The target was a putative subunit of the U3 small nucleolar ribonucleoprotein from Entamoeba, possibly a single domain of it. Its site was a mostly helical surface, where leucines, an isoleucine, a valine and a phenylalanine lay among lysines, arginines and an aspartate.

Target sequence: MVRKLKYHESKLLKKVDFVDWRRDKGIRKAGIMARFHIHDESEFEAYEKAVLNLRKLSFLLQKLPKDDAFRMVLTKRICDRLYDLGVIILPEKGLHMIDVIHASDFCRRRLAIVVKAKKMVTDVTQAETLIQQGHIKVGPDVIRNPAYIVSRKKEDFVTWDDESKMRRKINEFKSQEDDYDLGGID

Starting design, a 94-residue minibinder: SAEEKAKEYAGGNEEAIEFLRELKKKFPGFSSGEILVYYLLARLNPEKAEEFLKKLNEDLSEEEIIEILSEEFGVPKDLIEFLISFFGDDDDDD

Co-folded model of the target and the binder:
Amino acid sequence: MVRKLKYHESKLLKKVDFVDWRRDKGIRKAGIMARFHIHDESEFEAYEKAVLNLRKLSFLLQKLPKDDAFRMVLTKRICDRLYDLGVIILPEKGLHMIDVIHASDFCRRRLAIVVKAKKMVTDVTQAETLIQQGHIKVGPDVIRNPAYIVSRKKEDFVTWDDESKMRRKINEFKSQEDDYDLGGID
Amino acid sequence: SAEEKAKEYAGGNEEAIEFLRELKKKFPGFSSGEILVYYLLARLNPEKAEEFLKKLNEDLSEEEIIEILSEEFGVPKDLIEFLISFFGDDDDDD
Repeated sequence: MVRKLKYHESKLLKKVDFVDWRRDKGIRKAGIMARFHIHDESEFEAYEKAVLNLRKLSFLLQKLPKDDAFRMVLTKRICDRLYDLGVIILPEKGLHMIDVIHASDFCRRRLAIVVKAKKMVTDVTQAETLIQQGHIKVGPDVIRNPAYIVSRKKEDFVTWDDESKMRRKINEFKSQEDDYDLGGID
Repeated sequence: SAEEKAKEYAGGNEEAIEFLRELKKKFPGFSSGEILVYYLLARLNPEKAEEFLKKLNEDLSEEEIIEILSEEFGVPKDLIEFLISFFGDDDDDD
């Protein structure tokens, strides 16, 4: 039975905010949201809740002996999945890697940030606009949500929509952009 | 598959294997995520796994099962739901 969690994630974030640096949290939260162009507080709170839940999972696994076969296999599966999402870089470090994840690691996987990081645009605001206008594809699909989470596998398939007027403008300005298709040649 | 991975995960713990066999028998539609979460809890406290199985019947909804699981193992319901989604195959984004 596959379940969607978006409503439950939102509720959980509201219930369990107890980090020791709490008074600085509002300033830090606003700074991170501004840096990653996150306009919806519930989105950022979902990332924070995911981090909290992963740390709780790490805590549960640590109750098992270090040499427990189940602990080792499940730890590997968790880390491989987080690596495939692009949230961590060193899955072999196991639970230590899970314990150092921050909400910003999820924020970096937002499509708007990935488009900017791939140098398809000059700033994140431009990326947001182009995504919302339907100029950006992820694989075969046009994605209009700047908050779409881009996995490592899909990162190479983030391209311009072939019929995009903005793609044509960019090609004209750069003159270095040869006649390759953005949607499937890479 | 999830079932093959679950048997590997049990690591020869007979109580965990029996818990998972009974759980799958009663609820054959459980996702791989649900199975893995239940394996984790069975490994943490096999005795509570046996008590949980005694409370199960085919009339219970998934929400009722998760609530009983939360009570028996002392793990917050919200965490159980998160883990099921995180490990699950779904038709939404990962």

All structures and binding effects described here came from computational prediction, not from laboratory measurement.

At the start, the binder's first and third helices gathered around target Phe70, while its sixth helix lay along a nonpolar strip that included target Leu54, Leu57 and Ile78. Each variant was built on the current lead, initially the starting design, and compared with it.

The R43F variant had far lower predicted affinity than the current lead. Binder Arg43, in the third helix, had formed a salt bridge with target Asp68 and rested against Phe70. A phenyl ring cannot pair with a carboxylate, so losing the charge was a plausible cause, although the variant could not be placed reliably enough to read its contacts.

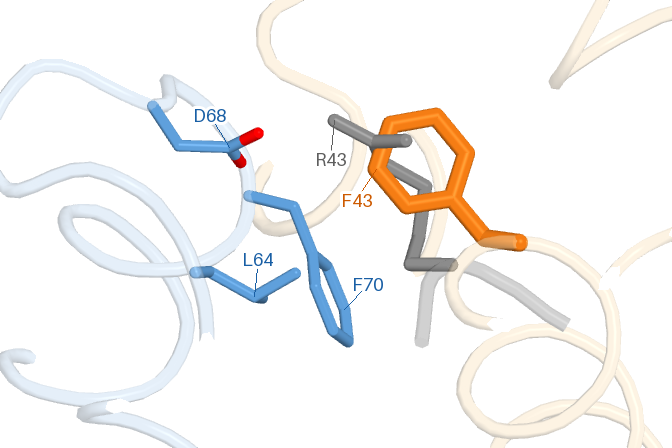
R43F overlaid on the earlier pose near target Leu64, Asp68 and Phe70, with the old side chain gray, the new one orange and target residues blue. Throughout, dashed lines are the polar contacts of just the one model drawn; some don't hold up in repeat predictions, and the text doesn't count them.

According to the prediction, D90Y made the binder no better or worse at holding the target. Asp90, in the binder's acidic tail, had no consistent contact, whereas the tyrosine lay against target Arg77 and Arg81. Aromatic rings can stack on arginines, but such contact from a probably mobile tail seemed to be worth little.

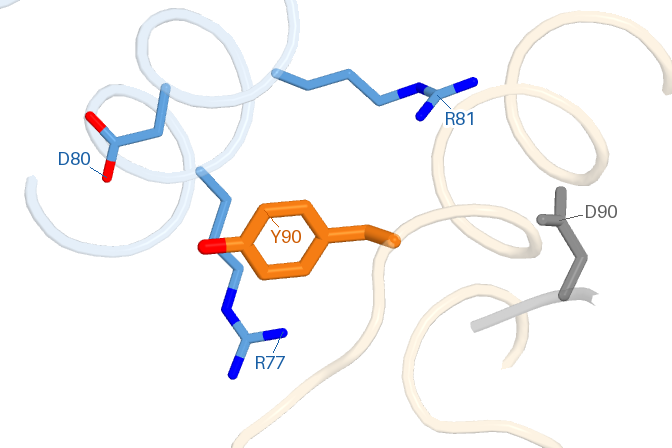
D90Y with target Arg77, Asp80 and Arg81, the old binder overlaid on the new pose.

Modelled binding by the E34D variant resembled that of the current lead. The substitution shortened an acidic side chain in the binder's third helix, and neither version made lasting contact with the target.

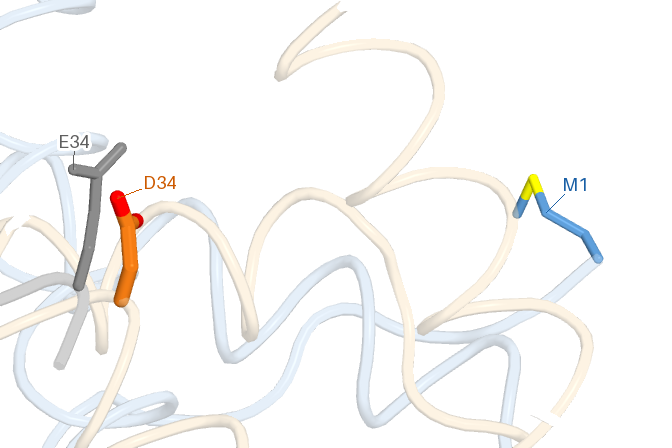
E34D shown with target Met1.

When Y9D and R43H were introduced together, predicted binding declined sharply. Binder Tyr9, in the first helix, had covered target Phe70 and Val73, and Arg43 had paired with Asp68. Aspartate would bring charge to a nonpolar patch, while histidine is shorter than arginine and mostly neutral. Either could have been harmful, but no dependable pose emerged and their effects could not be separated.

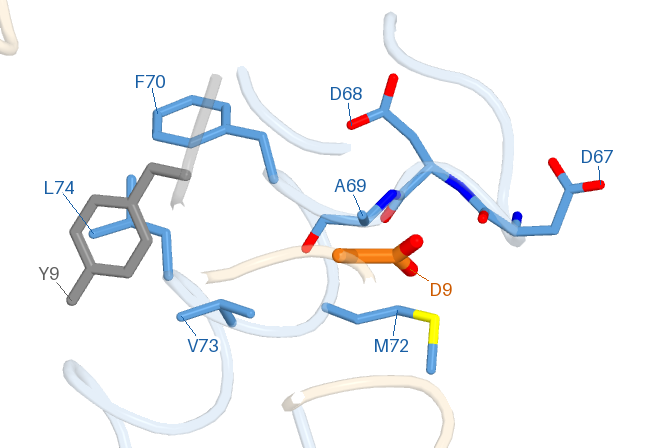
Y9D overlaid on the earlier pose, near target residues including Asp68, Phe70 and Val73.

With F87L in place, the target was predicted to be engaged better than by the current lead. Phe87, at the end of the binder's sixth helix, had touched target Leu57, Leu74 and Ile78, with a backbone hydrogen bond to Arg77. Leucine kept these except for Leu57 and added a backbone hydrogen bond to Arg81. The pose shifted, and binder Asp89 gained salt bridges with Arg77 and Arg81. The smaller side chain may have let the helix end settle more favorably against these arginines. F87L was carried forward.

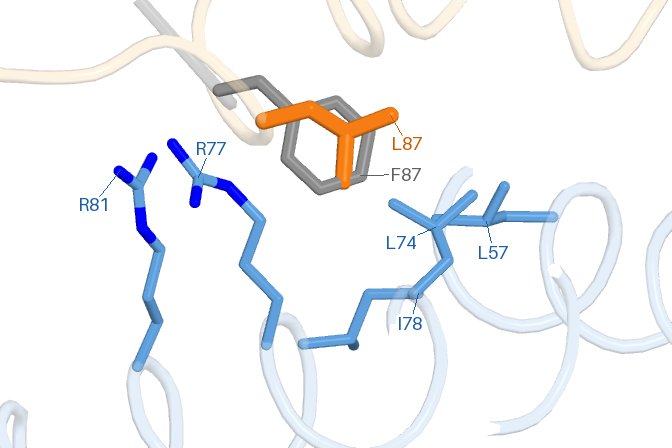
F87L among target Leu57, Leu74, Arg77, Ile78 and Arg81.

The variant combining L36Y and Y39F matched the current lead in computed affinity. In the binder's third helix, Tyr36 reached target Leu74 as well as Arg77, which the leucine had already touched. Phe39 stayed against target Phe70, suggesting that this contact needed no hydroxyl. Elsewhere, binder Tyr9 picked up target Ala69, while Asp89 lost its salt bridge with Arg81. Gains and losses may have cancelled, and neither substitution was kept.

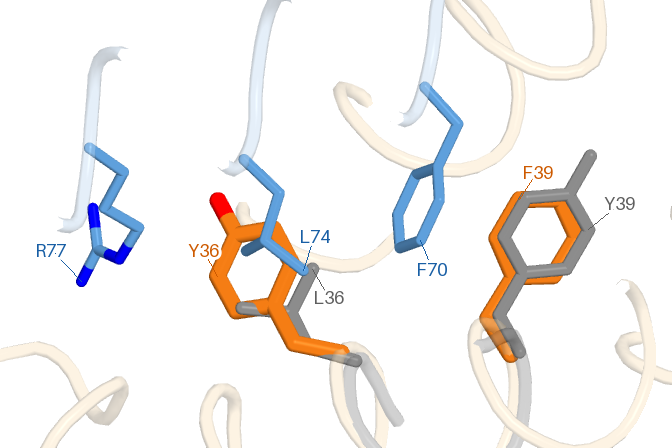
L36Y and Y39F with target Phe70, Leu74 and Arg77.

S85A was predicted to leave the binder's hold on the target about the same. Ser85, in the sixth helix, had only grazed target Arg81, and alanine made no regular contact. The salt bridge from binder Asp89 to target Arg77 also disappeared, hinting that it contributed little on its own.

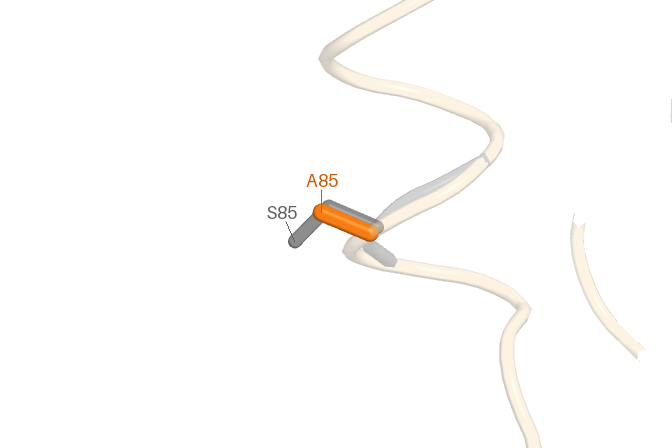
S85A, with no target residue near enough to be drawn.

Predicted binding by the F86I variant was similar to that of the current lead. In the binder's sixth helix, Phe86 had nestled against target Leu54, Ile78 and Leu82. The shorter, branched isoleucine gave up that packing and retained only the backbone hydrogen bond to Arg81. The contacts did not explain why the loss cost so little.

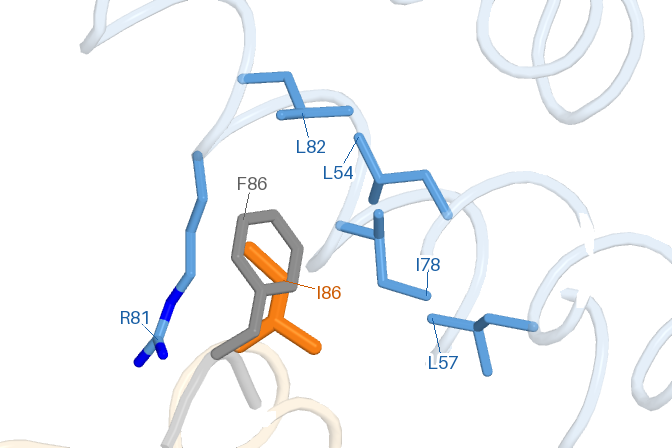
F86I with target Leu54, Leu57, Ile78, Arg81 and Leu82.

When K5E was introduced, computed binding held steady. This reversed a charge in the binder's first helix, but neither side chain engaged the target consistently, and making the binder more acidic here brought no evident advantage against the basic site.

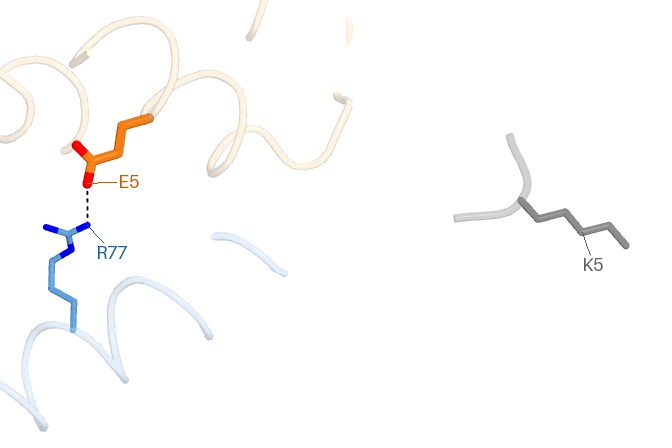
K5E with target Arg77, the old binder overlaid on the new pose.

With F86M in place, the target was engaged as well as by the current lead in the prediction. Methionine kept the binder's contact with target Ile78 and its backbone hydrogen bond to Arg81, but lost Leu54 and Leu82. Together with the isoleucine result, this suggested that the position tolerated different nonpolar shapes, perhaps because the backbone bond survived in each. Phe86 stayed.

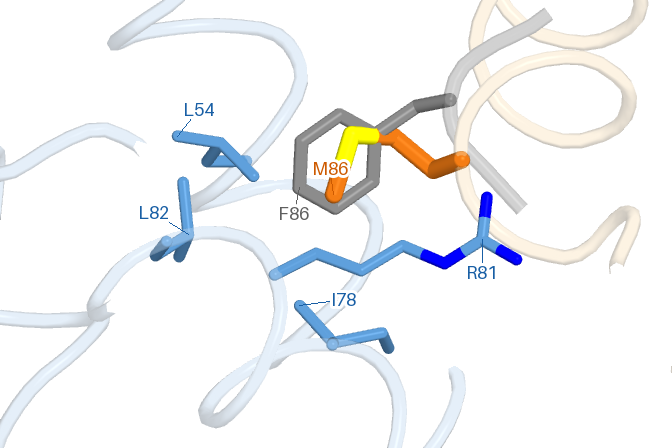
F86M with target Leu54, Ile78, Arg81 and Leu82.

The G88Q variant had about the same predicted affinity as the current lead. Gly88, just beyond the binder's sixth helix, had hydrogen-bonded through its backbone to target Arg81, and with glutamine the backbone reached Arg77 too. Binder Asp90 replaced Asp89 as the salt-bridge partner of Arg81, so the tail appeared mostly to trade equivalent interactions.

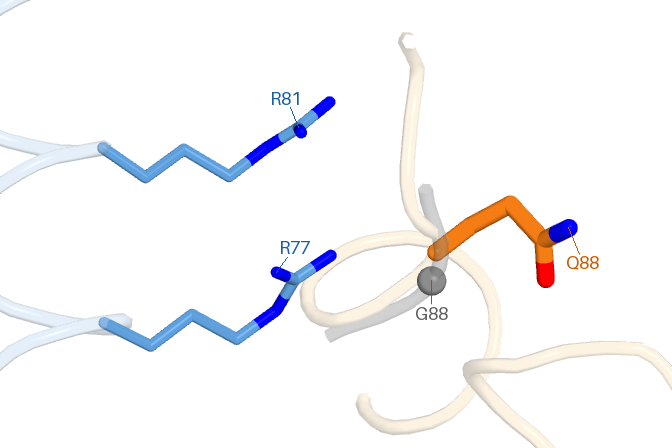
G88Q beside target Arg77 and Arg81.

According to the model, A16L neither strengthened nor weakened the binder's hold. Ala16, in the second helix, had sat against target Val73, while the larger leucine only brushed Val73 and Arg77. The extra nonpolar bulk apparently found no pocket to fill.

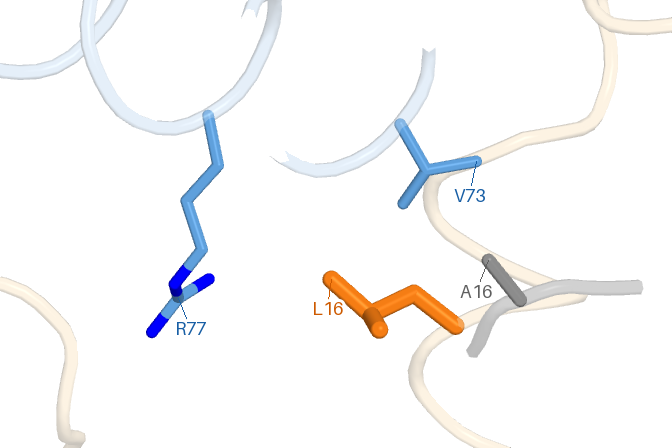
A16L with target Val73 and Arg77, the old binder overlaid on the new pose.

Computed binding by the I17E variant was close to that of the current lead. Although this put a charge in place of a nonpolar side chain in the binder's second helix, neither residue had a persistent contact with the target.

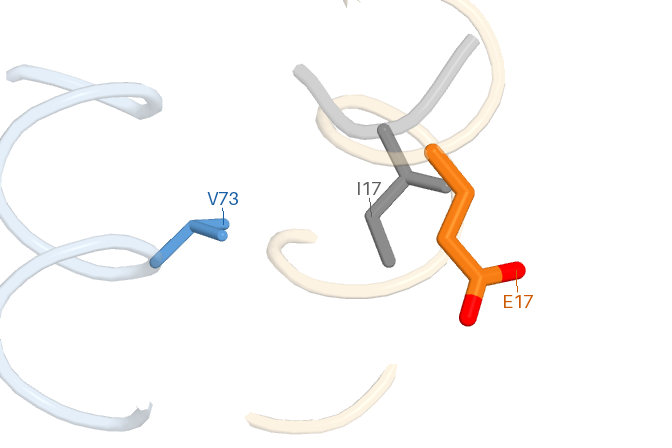
I17E shown with target Val73.

When N13H and L83M were introduced together, predicted binding improved. Asn13, in a binder loop, had touched target Val73, a contact that histidine lost. In the sixth helix, Met83 kept the leucine's contact with target Leu57 and extended to Leu60. A longer, flexible nonpolar side chain would suit that leucine-rich surface, but neither substitution was tried alone, so the gain belonged to the pair. Both were carried forward.

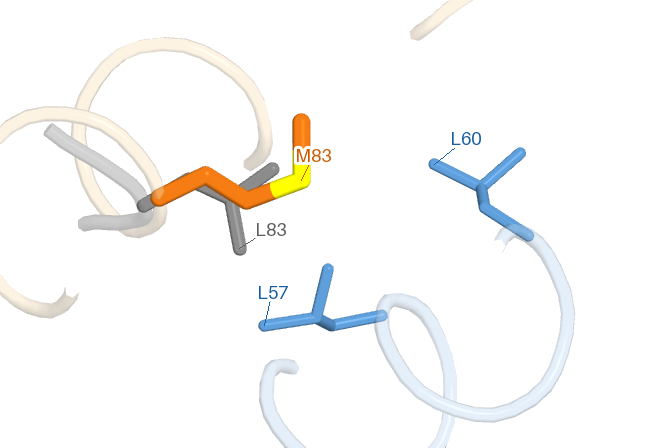
L83M beside target Leu57 and Leu60.

With L69A in place, the target was predicted to be engaged better than by the current lead. Neither leucine nor alanine at this position in the binder's fifth helix made sustained contact with the target, so the contacts offered no explanation. An indirect effect on how the binder's helices fitted together was possible but unproven. L69A was kept.

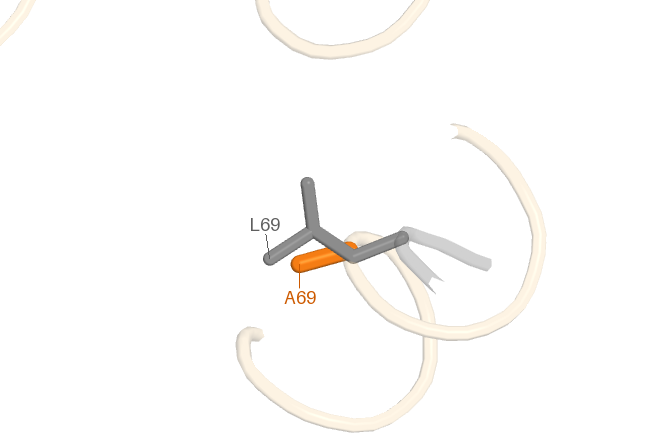
L69A, with no target residue within drawing range.

The best design overall carried N13H, L69A, L83M and F87L. It was predicted to bind far better than the start, and its interface was modelled with confidence.

Final design: SAEEKAKEYAGGHEEAIEFLRELKKKFPGFSSGEILVYYLLARLNPEKAEEFLKKLNEDLSEEEIIEIASEEFGVPKDLIEFMISFLGDDDDDD

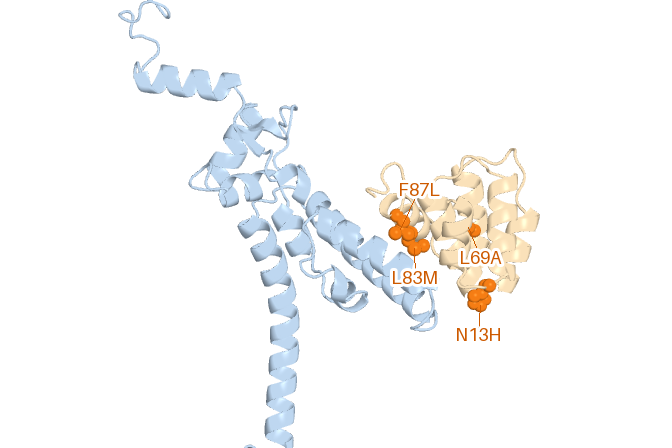
The whole final complex, with the target pale blue, the binder pale orange and the side chains that differ from the start as orange spheres.

For this target, the predictions favored a broad nonpolar face bordered by complementary charges. Binder Tyr9, Tyr39 and Leu40 enclosed target Phe70, and Arg43 paired with neighboring Asp68. Both variants that replaced Arg43 fared far worse, one also placing an acid at position 9, so arginine at 43 and an aromatic at 9 were the safer choices. Binder Leu44 covered target Leu60, Lys63 and Leu64, while Leu36 met Leu74 and Arg77.

Along the binder's sixth helix, Leu79, Phe82, Met83, Phe86 and Leu87 covered the target from Ala50 to Leu60 and from Leu74 to Leu82, with binder Asp78 pairing with target Lys49 at the edge. The predictions preferred leucine to phenylalanine at 87, accepted several nonpolar side chains at 86, and favored methionine at 83 in combination with His13. They also favored alanine at 69, away from the interface. The binder's backbone at positions 86 to 88 hydrogen-bonded to target Arg77 and Arg81, whereas the salt bridges from Asp89 came and went and were not part of the final interface. Adding bulk at the rim, extra contacts in the tail or acidic residues away from the interface offered no predicted gain.